Nanobody swaps against an ABM domain-containing protein

An arginine, with a long aliphatic stem and a charged tip, projected from a helix at the site studied here. The target, an ABM domain-containing protein from Spirochaetota, also presented helical glutamates and a neighbouring strand to the nanobody binder. All structures and outcomes were computed by structure prediction, not measured in an assay.

Target sequence: MYVIIVDIIVKDGFEDRYRDAVMIHARTCLSLEESCLRFDVLQAPGDARRFTLCEAYPDEATFMNVHRKTAHFERYLETTTAWVQSKDARTFTRLYPED

Starting nanobody: QVQLVESGGGLVQAGGSLRLSCAASGLSDGAEFIGWFRQAPGKEREFVAAILSSGRISYADSVKGRFTISRDNSKNTQYLQMNSLKPEDTAVYYCAAFEFDNYRTGRFTIYWGQGTQVTVSS

The two are predicted to dock like this:
Amino acid sequence: MYVIIVDIIVKDGFEDRYRDAVMIHARTCLSLEESCLRFDVLQAPGDARRFTLCEAYPDEATFMNVHRKTAHFERYLETTTAWVQSKDARTFTRLYPED
Amino acid sequence: QVQLVESGGGLVQAGGSLRLSCAASGLSDGAEFIGWFRQAPGKEREFVAAILSSGRISYADSVKGRFTISRDNSKNTQYLQMNSLKPEDTAVYYCAAFEFDNYRTGRFTIYWGQGTQVTVSS
Repeated sequence: MYVIIVDIIVKDGFEDRYRDAVMIHARTCLSLEESCLRFDVLQAPGDARRFTLCEAYPDEATFMNVHRKTAHFERYLETTTAWVQSKDARTFTRLYPED
Repeated sequence: QVQLVESGGGLVQAGGSLRLSCAASGLSDGAEFIGWFRQAPGKEREFVAAILSSGRISYADSVKGRFTISRDNSKNTQYLQMNSLKPEDTAVYYCAAFEFDNYRTGRFTIYWGQGTQVTVSS
């Protein structure tokens, strides 16, 4: 199982808008993509601008070629790109829990 | 390093047209254009138009039917044809791209060009 952890820092004043947009995006992914197996949206308790997403897909090819090409992902990118200060990702093979 | 250079801005009367270009250099296999954004004085930067990795084209509602985005992959260039320009279109126009560089930084990096000024007089 392919896991991606994305750390996002938004620009000052966009915290609430980004939170609302990314929560809609996460719900849409889980509702419309059979292959979106996990989508956690986390916010740092001491820094409202800092978010972490934990997403899971069957493999990297599904993430790159299915998830990132959905209309809702593209709308999320269009809506939020101007609000983002930085965005970093790390990718993992999930060893536990087992598939 | 990815660099984006916008060009084609200028002063035009309402109802006129301009064509913006965004030329990219230093694109790696992990880098892609996002599209065009604009920022008017005292306002937030907002989405204008995109051709994304699916090939899907989208426009902000305020520019639909007036603006046309296109690309020439052989030149690593995106274009924004702006017709029927209005004073409300006055802004600095930016193109954006992103890169996922897992080998060097582990980052999704968003790149912005320097911007090109579009001024529409009434």

Numbering is sequential along each chain and follows no antibody scheme. Each step swapped nanobody residues in the parent, the best design up to that point, and was judged against it.

Step 1 made the swap S58A in CDR2, where the serine hydrogen-bonded to target Glu78. Predicted binding was much weaker, and no reliable complex emerged. Alanine lacks only the serine's hydroxyl, so that hydrogen bond probably helped anchor the loop.

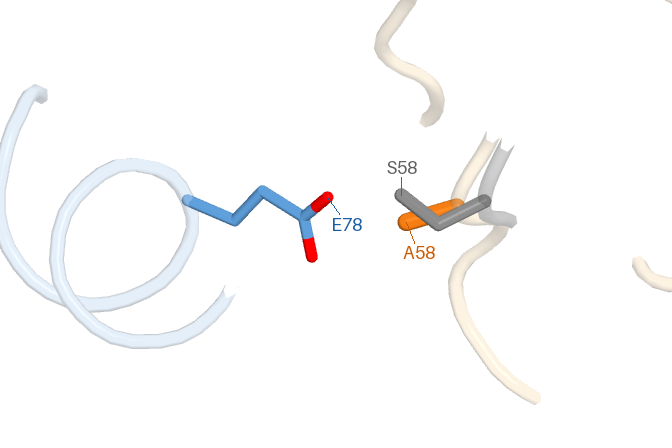
S58A overlaid on the parent's pose near target Glu78, with the old side chain gray, the new one orange and target residues blue. Each close-up shows one of several predicted models, with close polar atoms joined by dashes; the description keeps to bonds found in a majority of the models.

Step 2 introduced F108Y in CDR3, at a ring resting against target Lys87 and Ala89. The swap was predicted to be tolerated but brought no gain, and the parent stayed. Tyr108 still lay against Lys87, though no longer Ala89, and its hydroxyl apparently found no useful partner.

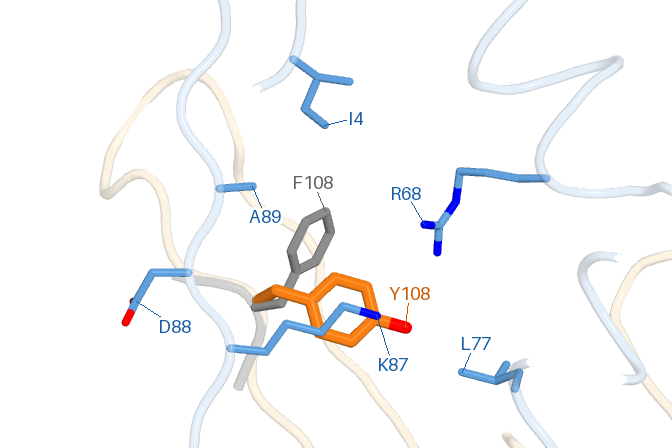
F108Y with target residues including Lys87, Asp88 and Ala89.

Step 3 combined I34Y/A50I/L52H/S53K. Leu52 lay against target Glu74 and Glu78, while the other three only grazed the helical face. Predicted affinity decreased sharply, and the nanobody could not be placed with confidence. Larger side chains may have crowded the helices, but no single swap could be blamed.

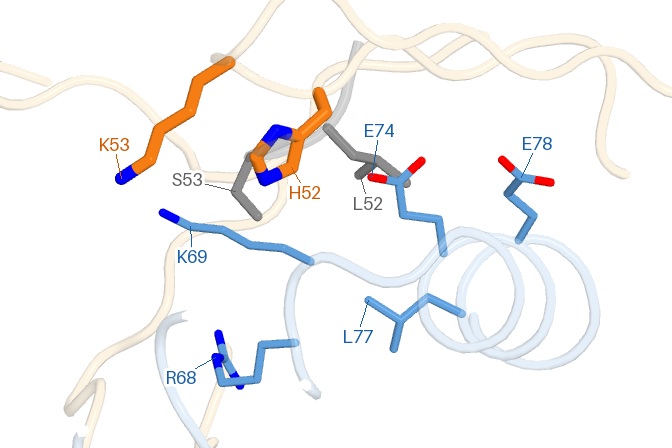
L52H and S53K beside target Arg68, Lys69, Glu74, Leu77 and Glu78.

Step 4 made E32Y/F98Y/E99L/F108Y. Glu32 brushed target Arg68 and Phe98 leaned on it, Glu99 had no stable partner, and Phe108 met target Lys87 and Ala89. The variant was inferior by the score, and its pose was uncertain. Since F108Y alone had been tolerated, the cost probably came from the other swaps or the combination.

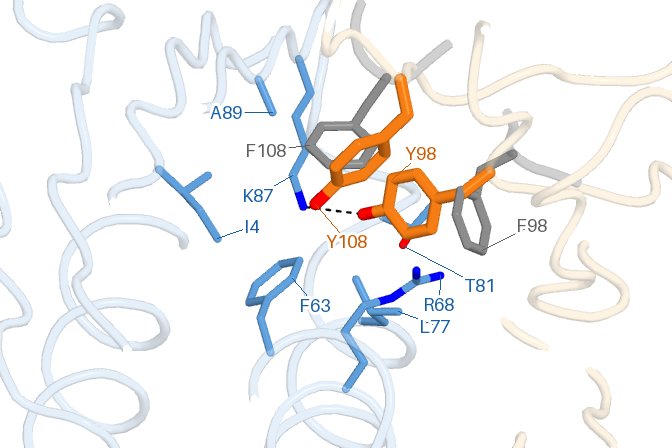
F108Y and F98Y among target residues including Arg68, Leu77, Lys87 and Ala89.

Step 5 was L52Y alone, replacing the leucine that rested on target Glu74 and Glu78. Predicted binding was stronger, and the variant became the parent. Tyr52 lay against Glu74 and hydrogen-bonded to its backbone and to Glu78. Elsewhere, binder Phe108 reached target Arg68, while binder Ser54 lost its backbone bond to Glu74. Tyrosine likely suited this acidic patch because it can cover a glutamate's stem while donating a hydrogen bond, which leucine's side chain cannot do.

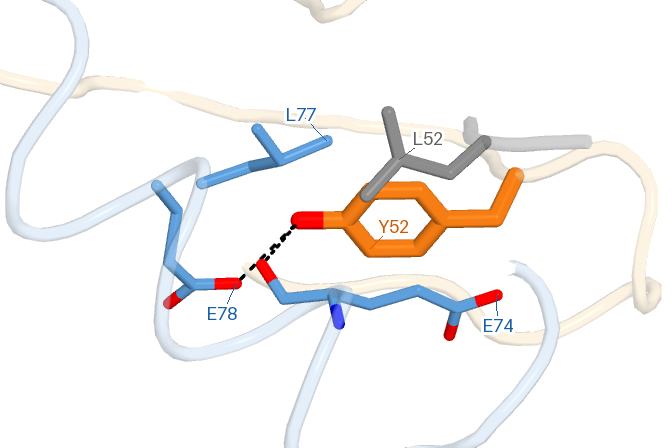
L52Y beside target Glu74, Leu77 and Glu78.

Step 6 tested S54P/Y103T. Ser54 hydrogen-bonded to target Glu74, and Tyr103 had no lasting contact. Predicted affinity was essentially unchanged, so the parent was retained. Pro54 gave up the bond and Thr103 skimmed target Thr91. Either the serine's bond was dispensable or new packing elsewhere, on target Leu77, Glu78 and Thr81, made up for it.

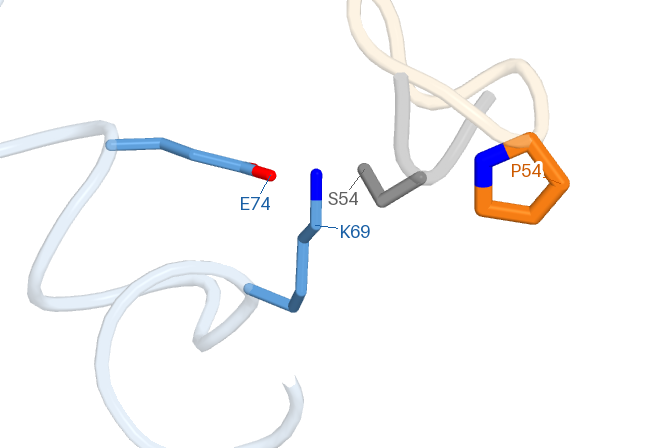
S54P near target Lys69 and Glu74.

Step 7 made S53F/T109I, at residues lightly touching target Lys69 and Lys87, respectively. The pair was predicted to be damaging. Neither new side chain held a contact, although binder Glu32 gained a salt bridge to target Arg68. The swaps may have added hydrophobic surface without burying it.

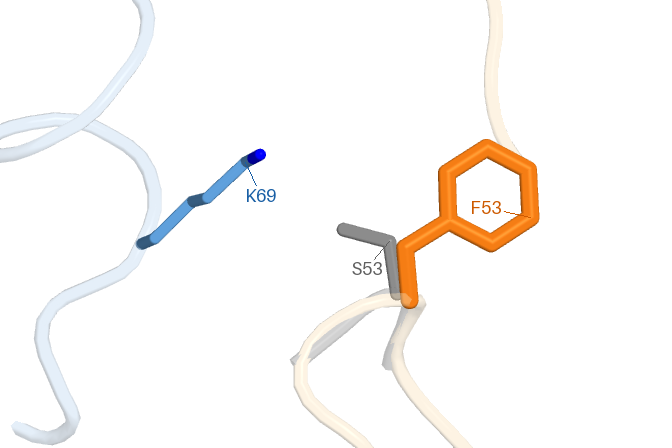
S53F near target Lys69.

Step 8 introduced F100M/G106E in CDR3. Phe100 sat against target Ile4, Phe63, Met64 and Thr91, and Gly106 grazed target Ala89 and Arg90. The variant was equivalent by the score and was not kept. Met100 retained Phe63 and Met64, while Glu106 remained peripheral. A flexible hydrophobic side chain thus seemed able to stand in for the ring.

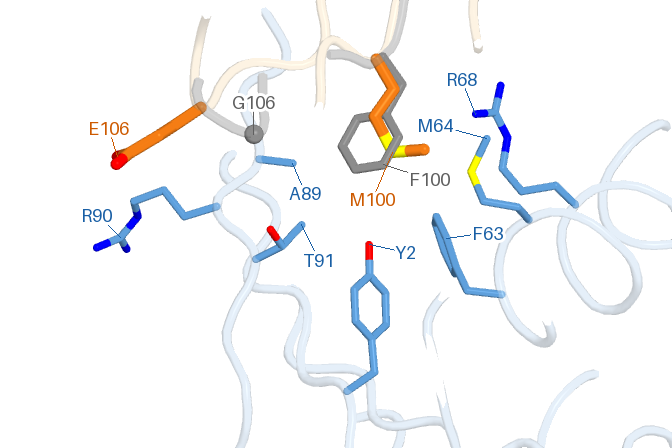
F100M and G106E with target residues including Phe63, Met64, Ala89 and Arg90.

Step 9 made Y52E/T109N. Tyr52 bonded to target Glu78 and the Glu74 backbone, whereas Thr109 only brushed target Lys87. Predicted binding was far weaker, with no dependable pose. Repulsion between the new carboxylate and those glutamates was the likeliest cause, though Y52E was not tested alone.

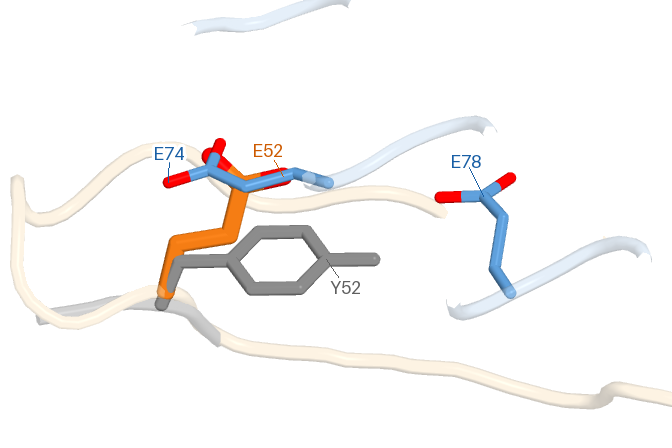
Y52E overlaid on the parent's pose beside target Glu74 and Glu78.

Step 10 combined I34T/S54H/S58D/R107L. Ile34 grazed target Thr81, Ser54 and Ser58 hydrogen-bonded to target Glu74 and Glu78, respectively, and Arg107 formed a salt bridge with target Asp88. Predicted affinity decreased greatly, and the complex could not be modelled reliably. Placing an acid beside Glu78 and removing the charge that paired with Asp88 could both have contributed.

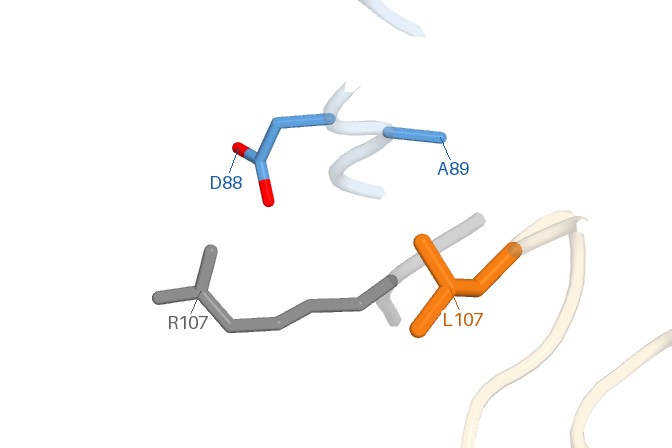
R107L near target Asp88 and Ala89.

Step 11 tested S53F/I57T/F98Y/T109R. Phe98 leaned on target Arg68, Ser53 and Thr109 skimmed target Lys69 and Lys87, and Ile57 had no regular partner. The set was predicted to be advantageous, and all four swaps were carried forward. Tyr98 hydrogen-bonded to Arg68 and nestled against it and target Phe73 and Leu77, while Arg109 lightly touched Lys87 and Asp88. Phe53 and Thr57 added no contacts. The backbone of binder Gly30 also bonded to Arg68, and binder Ile34 settled on target Leu77 and Thr81, although CDR2 lost hydrogen bonds. Better engagement of Arg68 and a positive charge near Asp88 were plausible reasons. However, S53F and F98Y had each appeared in an inferior variant, so the credit could not be assigned to one swap.

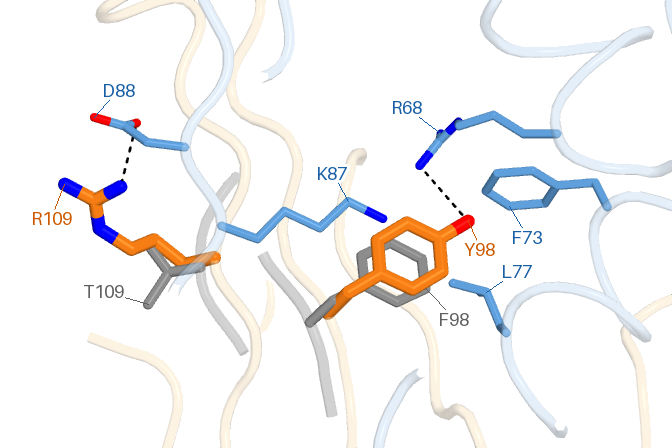
F98Y and T109R with target Arg68, Phe73, Leu77, Lys87 and Asp88.

Step 12 made I34M/R109T, changing the isoleucine on target Leu77 and Thr81 and the arginine at the fringe of target Lys87 and Asp88. The variant was far inferior by the score. Neither replacement stayed in touch with the target, and binder Gly30 and Tyr98 lost their hydrogen bonds to target Arg68. The branched isoleucine may have braced this region, or the charge near Asp88 may have mattered more than its light contact suggested.

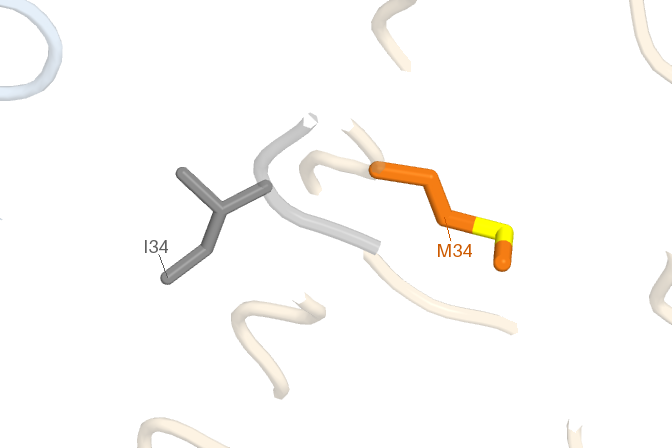
I34M, with the parent overlaid on the variant's pose.

Step 13 combined G30N/N102S/R104G/F108W. The Gly30 backbone bonded to target Arg68, Asn102 bonded to target Glu60, Arg104 had no persistent contact, and Phe108 lay on target Lys87 and Ala89. Predicted binding was much weaker. Trp108 additionally reached target Val6, and Asn30 target Met64, but Ser102 lacked the Glu60 bond and binder Ile34 lost its packing on the helix. The bulky indole may have shifted the nanobody, although the contacts did not single out a cause.

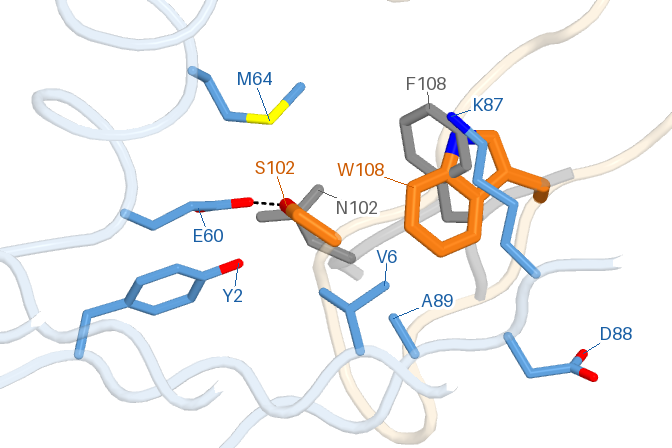
F108W and N102S with target residues including Val6, Glu60, Lys87 and Ala89.

Step 14 introduced F33M/I110L. Phe33 in CDR1 did not engage the target, and Ile110 in CDR3 touched target Thr81, Val84 and Lys87. Predicted affinity increased, giving a new parent. Met33 covered target Leu77 and Thr81 in place of binder Ile34. Leu110 kept Thr81 and Val84 and formed a main-chain hydrogen bond with the Lys87 backbone. A better hydrophobic fit on the helix, closer pairing with the strand, or both could explain the gain.

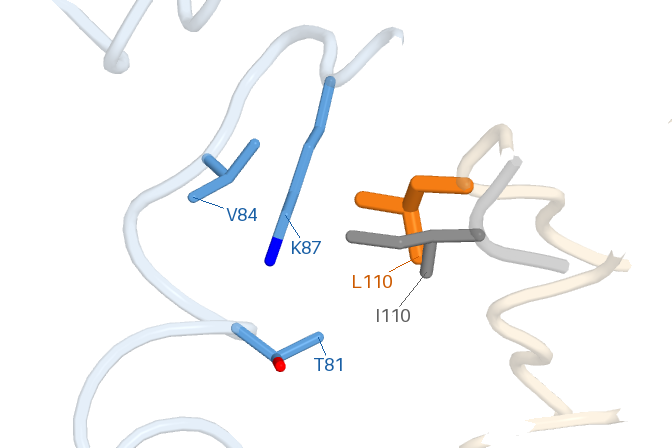
I110L beside target Thr81, Val84 and Lys87.

Step 15 made E32M/F108N. Glu32 lay against target Arg68 and Phe73. Phe108 by then contacted target Phe63, Met64, Ala89 and Thr91, pairing backbone to backbone with Ala89. The variant was superior by the score and was adopted. Met32 kept the glutamate's partners and added Phe63, which binder Phe100 also reached, while Asn108 preserved the Ala89 pairing. Framework Arg45 gained hydrogen bonds to the backbone of target Ala82 and Val84. Methionine probably suited the aromatic patch better than a carboxylate, and position 108 apparently needed no ring in this setting, but neither swap was isolated.

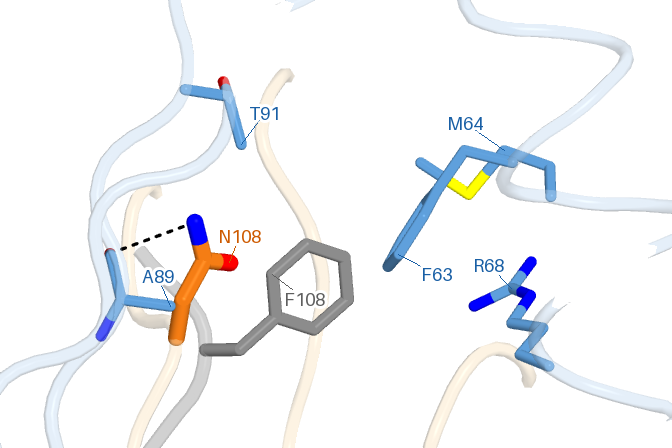
F108N with target Phe63, Met64, Arg68, Ala89 and Thr91.

Step 16 tested M32F/L110E. Met32 sat among target Phe63, Arg68 and Phe73, and Leu110 covered target Thr81 and Val84 while pairing with Lys87. The swaps were predicted to be severely damaging, and no trustworthy pose remained. Burying a charge against Val84 would be costly, and a rigid ring may not have fitted where methionine could bend.

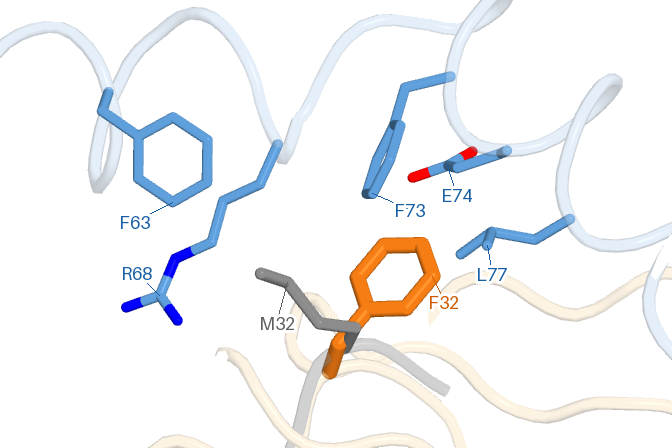
M32F overlaid on the parent's pose near target residues including Phe63, Arg68 and Phe73.

The best design came from step 15 and carried E32M/F33M/L52Y/S53F/I57T/F98Y/F108N/T109R/I110L. Its predicted binding was far stronger than that of the starting nanobody, and its interface was modelled with confidence.

Final nanobody: QVQLVESGGGLVQAGGSLRLSCAASGLSDGAMMIGWFRQAPGKEREFVAAIYFSGRTSYADSVKGRFTISRDNSKNTQYLQMNSLKPEDTAVYYCAAYEFDNYRTGRNRLYWGQGTQVTVSS

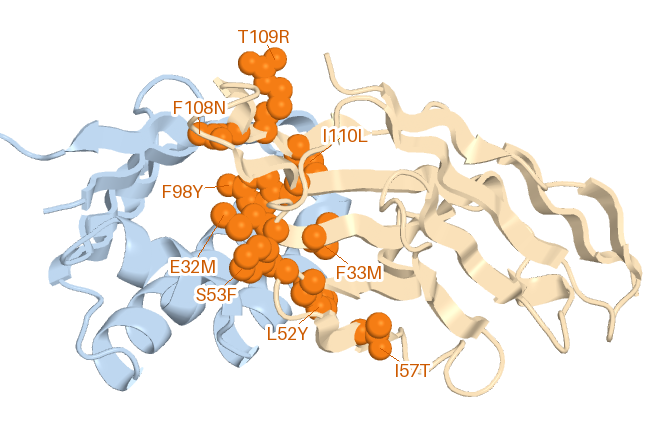
The final complex, with the target pale blue, the nanobody pale orange and side chains that differ from the start as orange spheres.

Overall, the predictions favored hydrogen-bond donors and positive charge opposite target Glu74 and Glu78, supplied by binder Ser54, Arg56 and especially Ser58. They preferred tyrosine to leucine at position 52, although only its packing on Glu74 persisted in the final model. Around target Phe63, Arg68, Phe73, Leu77 and Thr81, they favored flexible methionines at binder positions 32 and 33, together with Tyr98 and a hydrophobic residue at 100. Along the target strand, they favored backbone pairing through binder positions 108 and 110, with leucine at 110 covering Val84 and arginine at 109 forming a salt bridge to Asp88. Framework Phe37, Glu44, Arg45, Phe47 and Trp112 also carried the interface but were never varied.

The predictions disfavored removing the Ser58 hydroxyl. With less certainty, because these swaps came in groups, they also disfavored acids at binder positions 52, 58 and 110, aromatic rings at 32, tryptophan at 108 and replacement of Ile34.